Antibody Fv variants against a Vibrio DUF2787 domain-containing protein

The target is a DUF2787 domain-containing protein from Vibrio: MIEKHYGDLTLNSKLHQQLEQTIARYSIPKDTTRIALNCRNTSYYKTKEGVAPVEIQLKRENSRSDWNLVFVANFTYQDQATDSLDVYLYFHLLNHWCYQPDAGAASLSHPITTKVFQAWMCAFHEHLTQHVFDDIQVTQVR

The starting Fv, numbered sequentially along each chain, is: VH: QITLKESGPTLVKPTQTLTLTCTFSGFSDPNKFVVDSWIRQPPGKALEWLALILFRNYPGNNPSLKSRLTVTKDTSKNQVVLTMTNMDPVDTATYYCARQDMETGFEYWGQGTLVTVSS VL: DIQMTQSPSSLSTSVGDRVTITCRASQGNSESLAWYQQKPGKAPKLLIYEIDILESGVASRFSGSGSGTDFTFTISSLQPEDVATYFCQQFNGSSITFGQGTKLEIK

Here is the predicted structure of the unmutated complex.
């Protein structure tokens, strides 16, 4: 199970269900306490256009505990000439802060940033539903 | 071997500008979730955070010092640079650079450099 | 602006004793709360991050706990090599704050 509530934030119900279904496809060792979910469209790395790669990290106390989302992030090339990805949007759910390239770090408890996160969730949910990501991986962090 | 190394002057006169460089080496995997920071410690006193670079290039400065501080990062050189204007004898301290992986705390620290501000 | 109030400022106790150090944040929840050990002439060493997770290679006698604004660092059985100053630290995305430190000595 994945925790839905992060202070005043609640995960979109449909996204929450998709995340649980996605994680369930993977055999996660019982002693694993932190994982990374990476969702990629492999053509993005060639064209530097389209849907940017996403990373979500989750942690739990033990194998009997629910997973908590730690952060969600996506990455972009700054332009066609750049050969490295940078963090574009970063939402730290457990510590209630976010990063946006134009605004920098801000509280995720503020209504404006909450709306940005809600919009991000809707977009990510839609991309999962449309099978935009052709490479989805779960890896052990801890 | 992972190392951070502070470099710059160890003696500065009052009113001068201090420039310190932190050089990172031994990081084999790019870690896109890092926070690089400058922290100082006056002799026998507590640690004081000065400035950070969030991810690639977003700076944050200690509000009590922010007009005096500039921090920049050059990823091609693996360097983070601190500039601190209008130095005063009360700024005498050991200056550290440190790197935080967002999944941990400040796991990596330089050995520190003592900067003395006197006439 | 977040302030970290650490107590006690100094502590003297015996080998084998249980040591408890506390930090109080002026506001907020923080999962980024960390504890550091610093010996004279050395850089701080990370012991615990995310409130209660031991850094790799750190002895199991060290532990952390807490939530909200109140956090506790514990040494279950003090050893001679644990003589040091201990600091808490938190990060909120834009700023970092350290506690004032606790100097730990053996009687």
């Amino acid at each position: 199970m994945i925790e839905k509530h992060y202070g005043d934030l609640t995960l979109n119900s449909k996204l929450h269900q998709q995340l649980e279904q996605t994680i369930a496809r993977y055999s996660i060792p019982k002693d694993t306490t932190r994982i990374a979910l990476n969702c990629r469209n492999t053509s993005y790395y060639k064209t530097k256009e389209g849907v940017a790669p996403v990373e979500i990290q989750l942690k739990r106390e033990n194998s009997r505990s629910d997973w908590n989302l730690v952060f969600v992030a996506n990455f972009t090339y700054q332009d066609q000439a750049t050969d490295s990805l940078d963090v574009y949007l970063y939402f730290h759910l457990l510590n209630h802060w976010c990063y946006q390239p134009d605004a920098g770090a801000a509280s995720l408890s503020h209504p404006i940033t909450t709306k940005v996160f809600q919009a991000w969730m809707c977009a990510f949910h839609e991309h999962l539903t449309q099978h935009v990501f052709d490479d989805i991986q779960v890896t052990q962090v801890r | 071997q992972i190392t951070l190394k502070e470099s710059g002057p160890t003696l500065v006169k009052p009113t001068q500008t201090l420039t310190l460089t932190c050089t990172f080496s031994g990081f084999s995997d790019p870690n896109k979730f890092v926070v690089d920071s400058w922290i100082r410690q006056p002799p026998g006193k507590a640690l004081e955070w000065l400035a950070l670079i969030l991810f690639r290039n977003y700076p944050g400065n200690n509000p009590s010092l922010k007009s005096r501080l500039t921090v920049t990062k050059d990823t091609s050189k693996n360097q983070v640079v601190l500039t601190m204007t209008n130095m005063d004898p009360v700024d005498t301290a050991t200056y550290y650079c440190a790197r935080q992986d967002m999944e941990t705390g400040f796991e990596y620290w330089g050995q520190g450099t003592l900067v003395t501000v006197s006439s | 602006d977040i302030q970290m109030t650490q107590s006690p400022s100094s502590l003297s106790t015996s080998v084998g004793d249980r040591v408890t150090i506390t930090c109080r944040a002026s506001q907020g929840n923080s999962e980024s709360l960390a504890w550091y050990q610093q010996k004279p002439g050395k850089a701080p060493k990370l012991l615990i991050y995310e409130i209660d997770i031991l850094e790799s290679g750190v002895a199991s006698r060290f532990s952390g706990s807490g939530s909200g604004t109140d956090f506790t660092f514990t040494i279950s059985s003090l050893q001679p090599e644990d003589v040091a100053t201990y600091f808490c630290q938190q990060f909120n995305g834009s700023s970092i704050t350290f506690g004032q430190g606790t100097k730990l000595e053996i009687k």

All structures and binding outcomes here are computed predictions, and none has been measured in the laboratory.

Trial 1 makes heavy-chain R56→H / light-chain S30→T in the starting design, the initial parent. R56 forms a salt bridge with target D86, and S30 grazes target N95. The variant is predicted to bind far more loosely than the parent and is dropped. It has no reliable predicted pose. A short, mostly neutral histidine may be unable to replace the salt bridge, but the two changes are not separated.

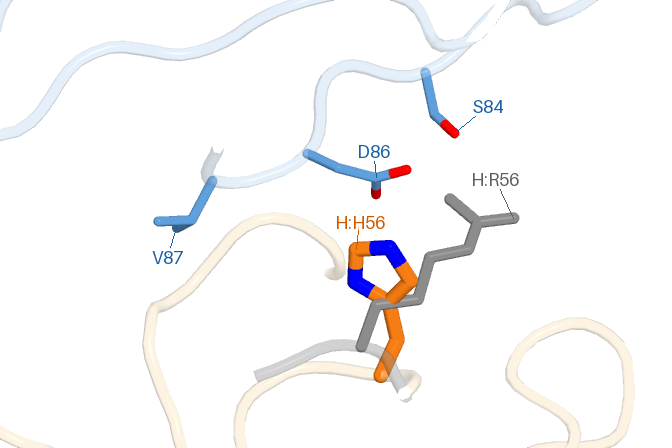
Heavy-chain R56→H is laid onto the parent's pose, with the old side chain gray, the new one orange, and target S84, D86 and V87 blue. Throughout, dashed lines are the polar contacts of just the one model drawn; a bond that most other predictions lack is treated as absent in the text.

Trial 2 is light-chain E31→G. The glutamate pairs with target K59, rests against target L94 and hydrogen-bonds through its backbone to target N95. The binder carrying glycine is predicted to roughly match the parent, which stays. The backbone bond survives, and heavy-chain E103 gains contact with target F71 and a salt bridge to target R34. The E31 side chain seems dispensable, or its loss is offset.

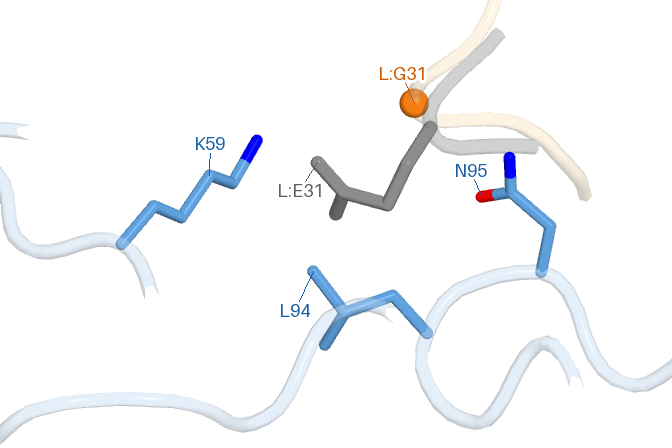
Light-chain E31→G is shown with target K59, L94 and N95.

Trial 3, heavy-chain K32→P, replaces a CDR-H1 lysine that forms a salt bridge with target E55 and lies against target F75. The variant is predicted to perform far better and becomes the parent. Proline keeps only the F75 contact. Heavy-chain E103 no longer sits near the like charge of target E55, and now meets target F71 and hydrogen-bonds to target Y90. Relieved repulsion and a stiffer loop may outweigh the lost salt bridge.

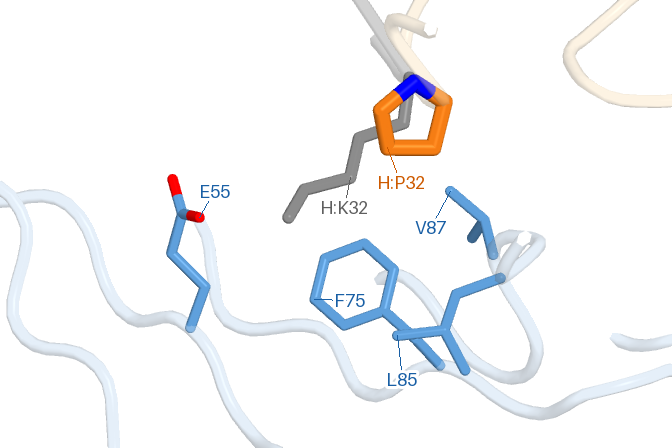
Heavy-chain K32→P is shown with target E55, F75, L85 and V87.

Trial 4 combines heavy-chain F33→H / light-chain F91→Y. F33 nestles among target E55, F71, F75, V87 and Y90, while F91 brushes target W97. The changes are predicted to make the binder far less sticky, and are dropped. Histidine retains only F71 and F75, and tyrosine has no lasting contact. A smaller, polar ring probably suits this largely hydrophobic patch poorly, though the tyrosine may also contribute.

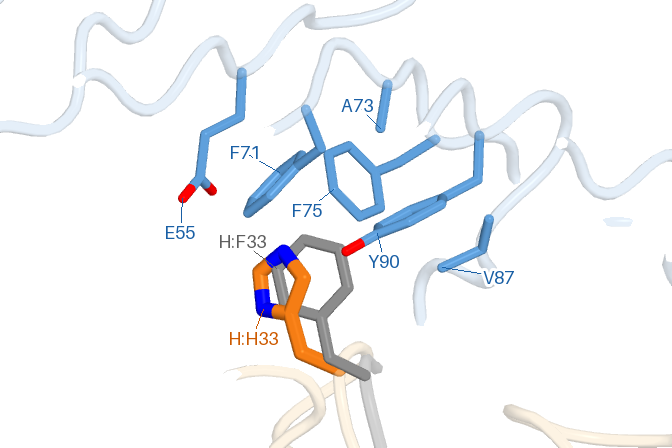
Heavy-chain F33→H is shown among target E55, F71, A73, F75, V87 and Y90.

Trial 5, light-chain E50→N, alters a CDR-L2 glutamate that forms salt bridges with target R34, K59 and R142. Predicted binding is looser than in the parent, which is kept. Asparagine only skims the arginines, and light-chain E31 loses its packing against target N95. This basic cluster appears to need the charge and reach of glutamate.

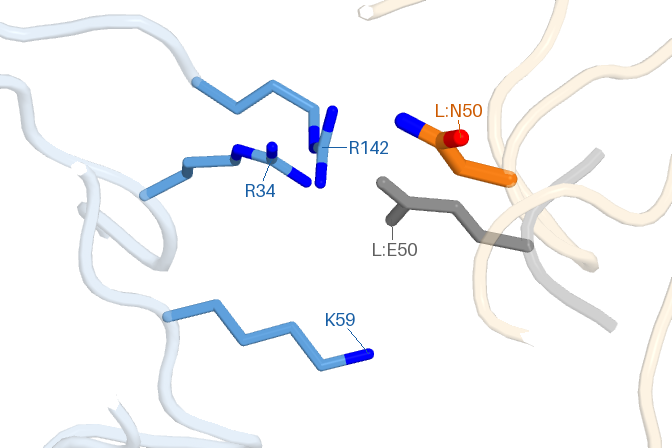
Light-chain E50→N is shown with target R34, K59 and R142.

Trial 6 is light-chain S32→Y, at a CDR-L1 serine that hydrogen-bonds to target N95. The binder carrying it is predicted to underperform the parent, so serine stays. Tyrosine loses the bond and makes only glancing contact with N95. Its bulky ring probably fits less well where a short side chain already reaches the target.

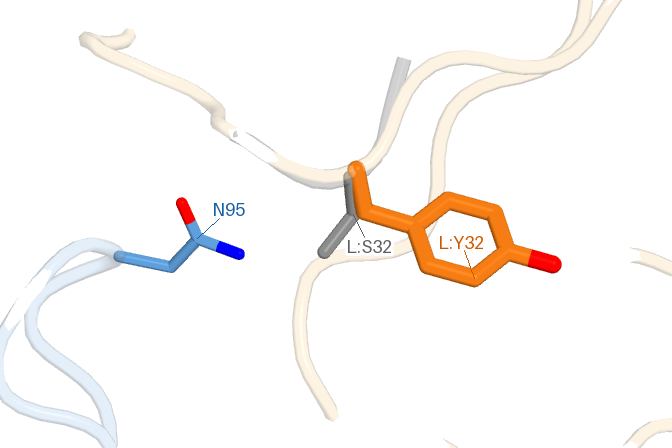
Light-chain S32→Y is shown beside target N95.

Trial 7, heavy-chain V35→A, trims a CDR-H1 residue with no persistent target contact. The variant is predicted to perform worse than the parent and is set aside. Alanine is no more engaged, and light-chain E31 loses its packing against target N95. The contacts do not clearly explain the result; valine may support the binding loops from within.

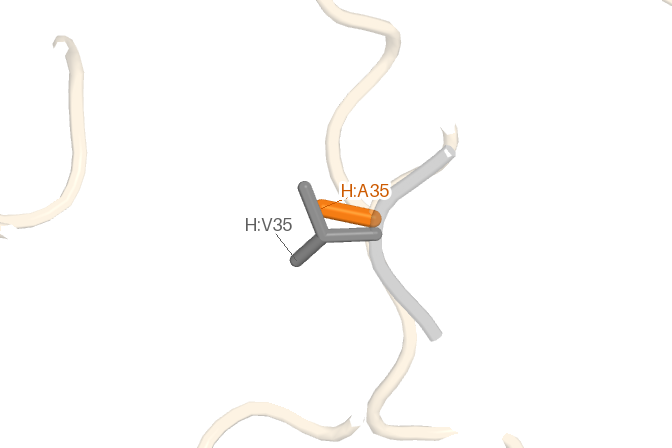
Heavy-chain V35→A is shown with no target residue close enough to draw.

Trial 8 joins heavy-chain L54→R / light-chain I53→L. L54 lies against target W97 and Y99, and I53 against target R142. Together they leave the modelled binder far less sticky, and neither is kept. The new leucine still meets R142, but arginine holds only W97 and the pose shifts. Heavy-chain N57 and Y58 find new contacts, while heavy-chain F33 and R56 lose their packing against target V87 and D86, respectively. Placing a charge on an aromatic surface is a plausible cause, although it is not tested alone.

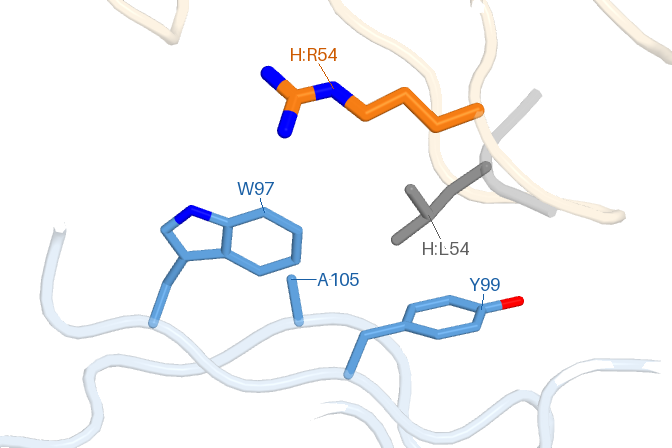
Heavy-chain L54→R is shown with target W97, Y99 and A105.

Trial 9 is heavy-chain R56→D. In the parent, this CDR-H2 arginine lies along target Q78 and D86 and pairs with the charge of D86. The variant's computed binding is far looser, so arginine stays. The variant cannot be placed on the target with confidence. Aspartate is much shorter and would face another acid, likely turning attraction into repulsion.

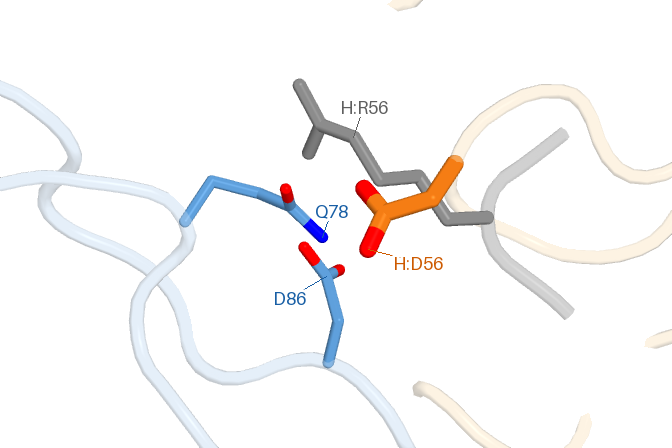
Heavy-chain R56→D is laid onto the parent's pose beside target Q78 and D86.

Trial 10 makes light-chain N29→L / E31→R in CDR-L1. N29 grazes target N95, while E31 pairs with target K59 and contacts target L94 and N95. This binder is expected to underperform the parent and is not kept. Leucine makes no stable contact, arginine only brushes N95, and light-chain E50 loses its salt bridges to target R34 and R142. Since glycine is tolerated at position 31 in trial 2, added bulk or positive charge near K59 is a likelier cause than the missing glutamate. The leucine may also matter.

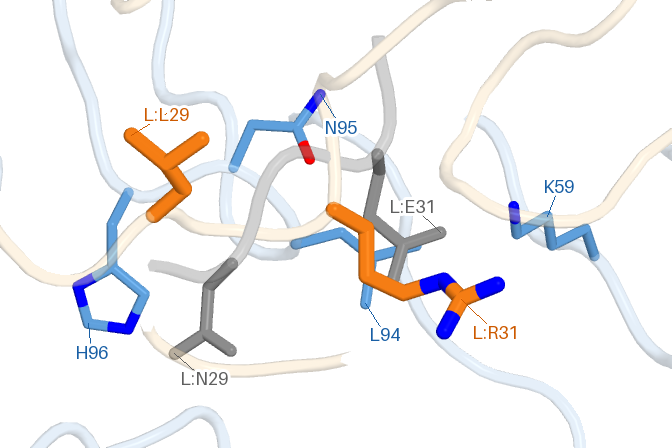
Light-chain N29→L / E31→R is shown with target K59, L94, N95 and H96.

Trial 11, light-chain Y49→D, replaces a framework tyrosine in slight contact with target R142. Against the target, the variant is predicted to perform worse, and the parent stands. Aspartate forms no steady interaction with R142 despite their opposite charges, and heavy-chain R56 loses touch with target Q78. The ring may help position neighbouring loops, but the contacts leave this uncertain.

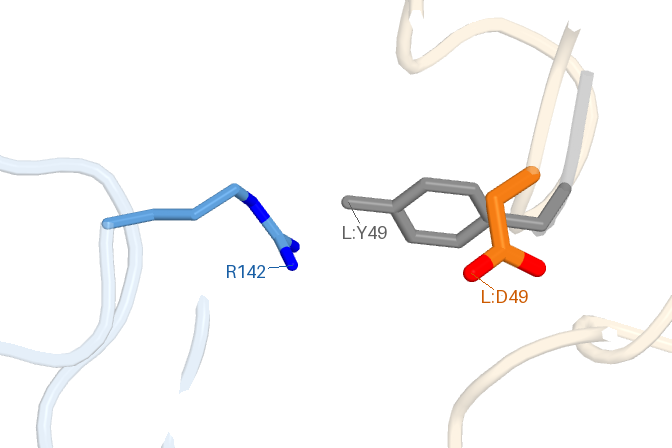
Light-chain Y49→D is shown beside target R142.

Trial 12 combines heavy-chain F55→Y / R56→K. F55 sits against target V87, Y90 and Y99, and R56 engages target Q78 and D86. The pair is predicted to render the binder far less sticky and is dropped. No dependable pose emerges. The added hydroxyl may be hard to bury, and lysine lacks arginine's broad hydrogen-bonding group, so either or both could be responsible.

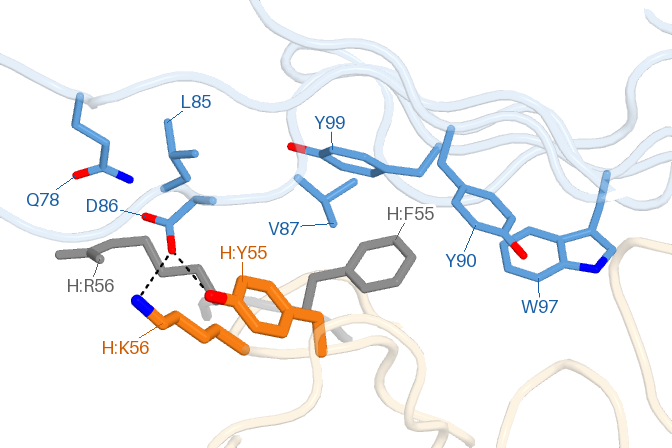
Heavy-chain F55→Y / R56→K is shown with target Q78, D86, V87, Y90, W97 and Y99.

Trial 13, heavy-chain R56→L, puts a hydrophobic residue in place of the arginine that meets target Q78 and D86. The variant is expected to bind far more loosely than the parent, which remains. Its placement on the target is unresolved. Together with the aspartate result, this suggests that the site needs arginine's length and polar, positive tip, and that merely avoiding repulsion is not enough.

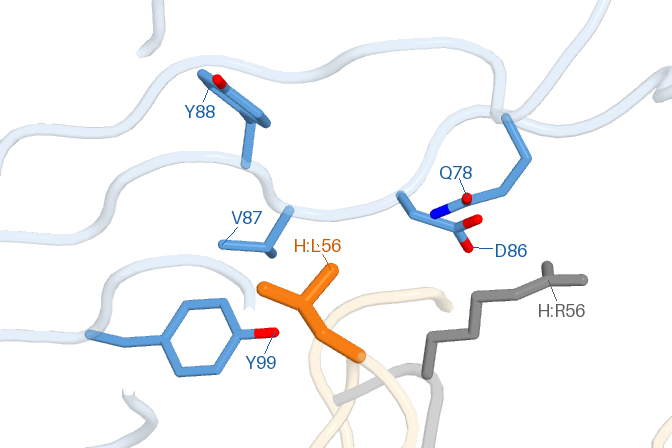
Heavy-chain R56→L is laid onto the parent's pose near target Q78, D86, V87, Y88 and Y99.

Trial 14 is heavy-chain Y58→A. This CDR-H2 tyrosine covers target Y99, A103 and G104 and hydrogen-bonds to the A103 backbone. The binder carrying alanine is predicted to outperform the parent and takes its place. Alanine scarcely reaches Y99. Heavy-chain R56, however, trades its contact with target Q78 and its salt bridge for hydrogen bonds to the side chain and backbone of target T76, and its own backbone bonds to target D86. Removing the ring may let the loop settle into a better fit.

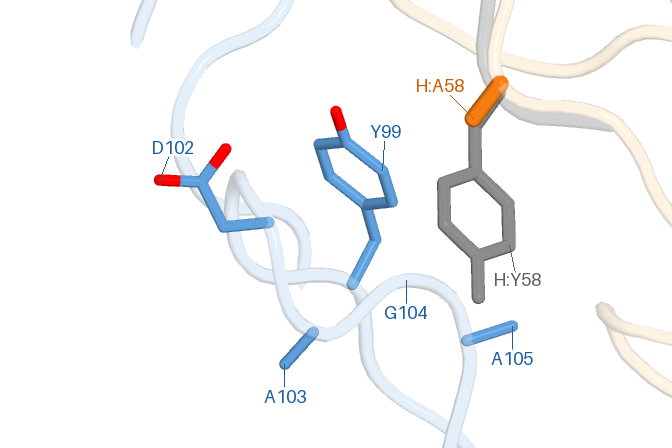
Heavy-chain Y58→A is shown with target Y99, D102, A103, G104 and A105.

Trial 15 makes heavy-chain R56→K alone. The arginine now hydrogen-bonds to the target backbone at T76, D86 and V87, and leans on target D86 and Y88. The variant is predicted to perform worse than the parent and is not kept. Lysine forms a salt bridge with D86 but loses the hydrogen-bond network, and heavy-chain F55 slips off target W97. Positive charge seems to supply only part of what arginine offers.

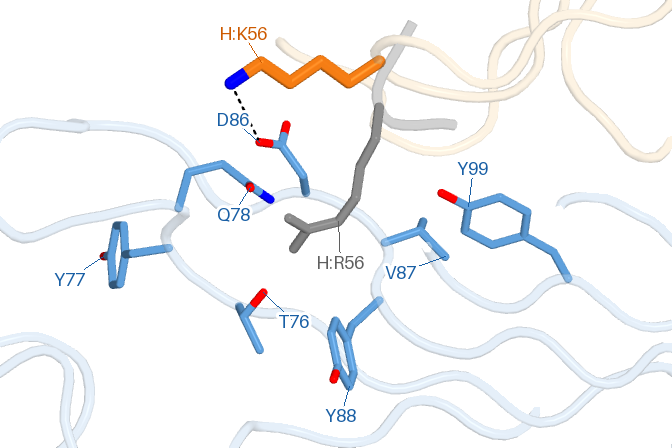
Heavy-chain R56→K is shown with target T76, Q78, D86, V87 and Y88.

Trial 16 pairs heavy-chain L54→I / light-chain S32→H. L54 rests on target W97, and S32 lightly touches target N95. The changes are expected to make the binder far less sticky, so the parent stays. Histidine contacts and hydrogen-bonds to N95, but isoleucine and heavy-chain F55 both lose W97, and heavy-chain R56 loses its bonds to target T76. Despite contacts gained elsewhere, isoleucine's branch near the backbone may unsettle CDR-H2. A bulky residue at light-chain 32 could also carry a cost, as in trial 6.

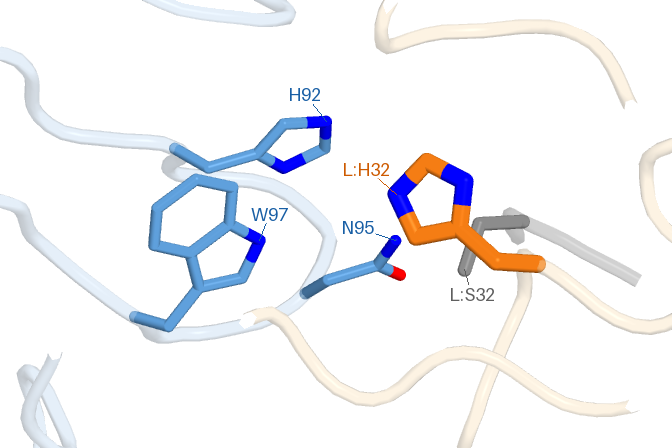
Light-chain S32→H is shown with target H92, N95 and W97.

Trial 17 joins heavy-chain A58→S / light-chain S30→G. A58 grazes target Y99, and S30 grazes target N95. The variant is predicted to bind more tightly than the parent, and both changes are carried forward. Serine lightly contacts target Y99 and G104, and glycine skims target L94, N95 and H96. Such faint contacts explain little. Small residues may help both loops fit, but neither change can be credited alone.

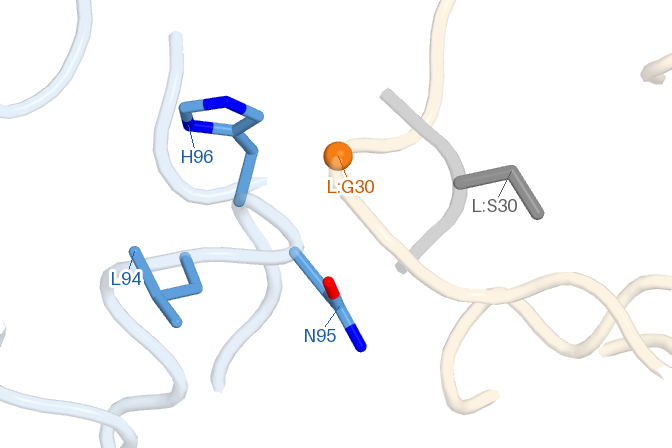
Light-chain S30→G is shown with target L94, N95 and H96.

The best design overall carries heavy-chain K32→P / Y58→S and light-chain S30→G. It is predicted to bind far better than the start, with a confidently modelled interface: VH: QITLKESGPTLVKPTQTLTLTCTFSGFSDPNPFVVDSWIRQPPGKALEWLALILFRNSPGNNPSLKSRLTVTKDTSKNQVVLTMTNMDPVDTATYYCARQDMETGFEYWGQGTLVTVSS VL: DIQMTQSPSSLSTSVGDRVTITCRASQGNGESLAWYQQKPGKAPKLLIYEIDILESGVASRFSGSGSGTDFTFTISSLQPEDVATYFCQQFNGSSITFGQGTKLEIK

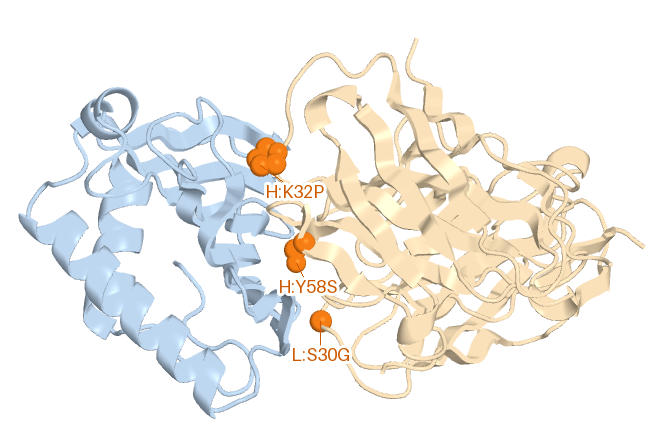
The whole final complex is shown with the target pale blue, the binder pale orange, and side chains that differ from the start as orange spheres.

The predictions favor a hydrophobic heavy-chain centre on the target's strands: F33 against target F71, F75, V87 and Y90, with L54, F55 and M102 around target W97, joined by light-chain F91. The clearest preference is for arginine at heavy-chain 56, hydrogen-bonding to target T76, D86 and V87; even lysine falls short. The target's basic patch is met by acids, with light-chain E50 pairing with target R34 and K59, and heavy-chain E103 with target R34. Light-chain E31 appears less essential. Around these contacts, the predictions favor proline at heavy-chain 32 and small residues at heavy-chain 58 and light-chain 32, and possibly at light-chain 30.

They disfavor neutralizing light-chain E50, trimming heavy-chain V35 and putting an acid at light-chain 49, although the latter two positions have little or no target contact. Substitutions at heavy-chain F33, L54 and F55, even conservative ones, and arginine at light-chain 31 also look best avoided, though that evidence comes only from paired changes.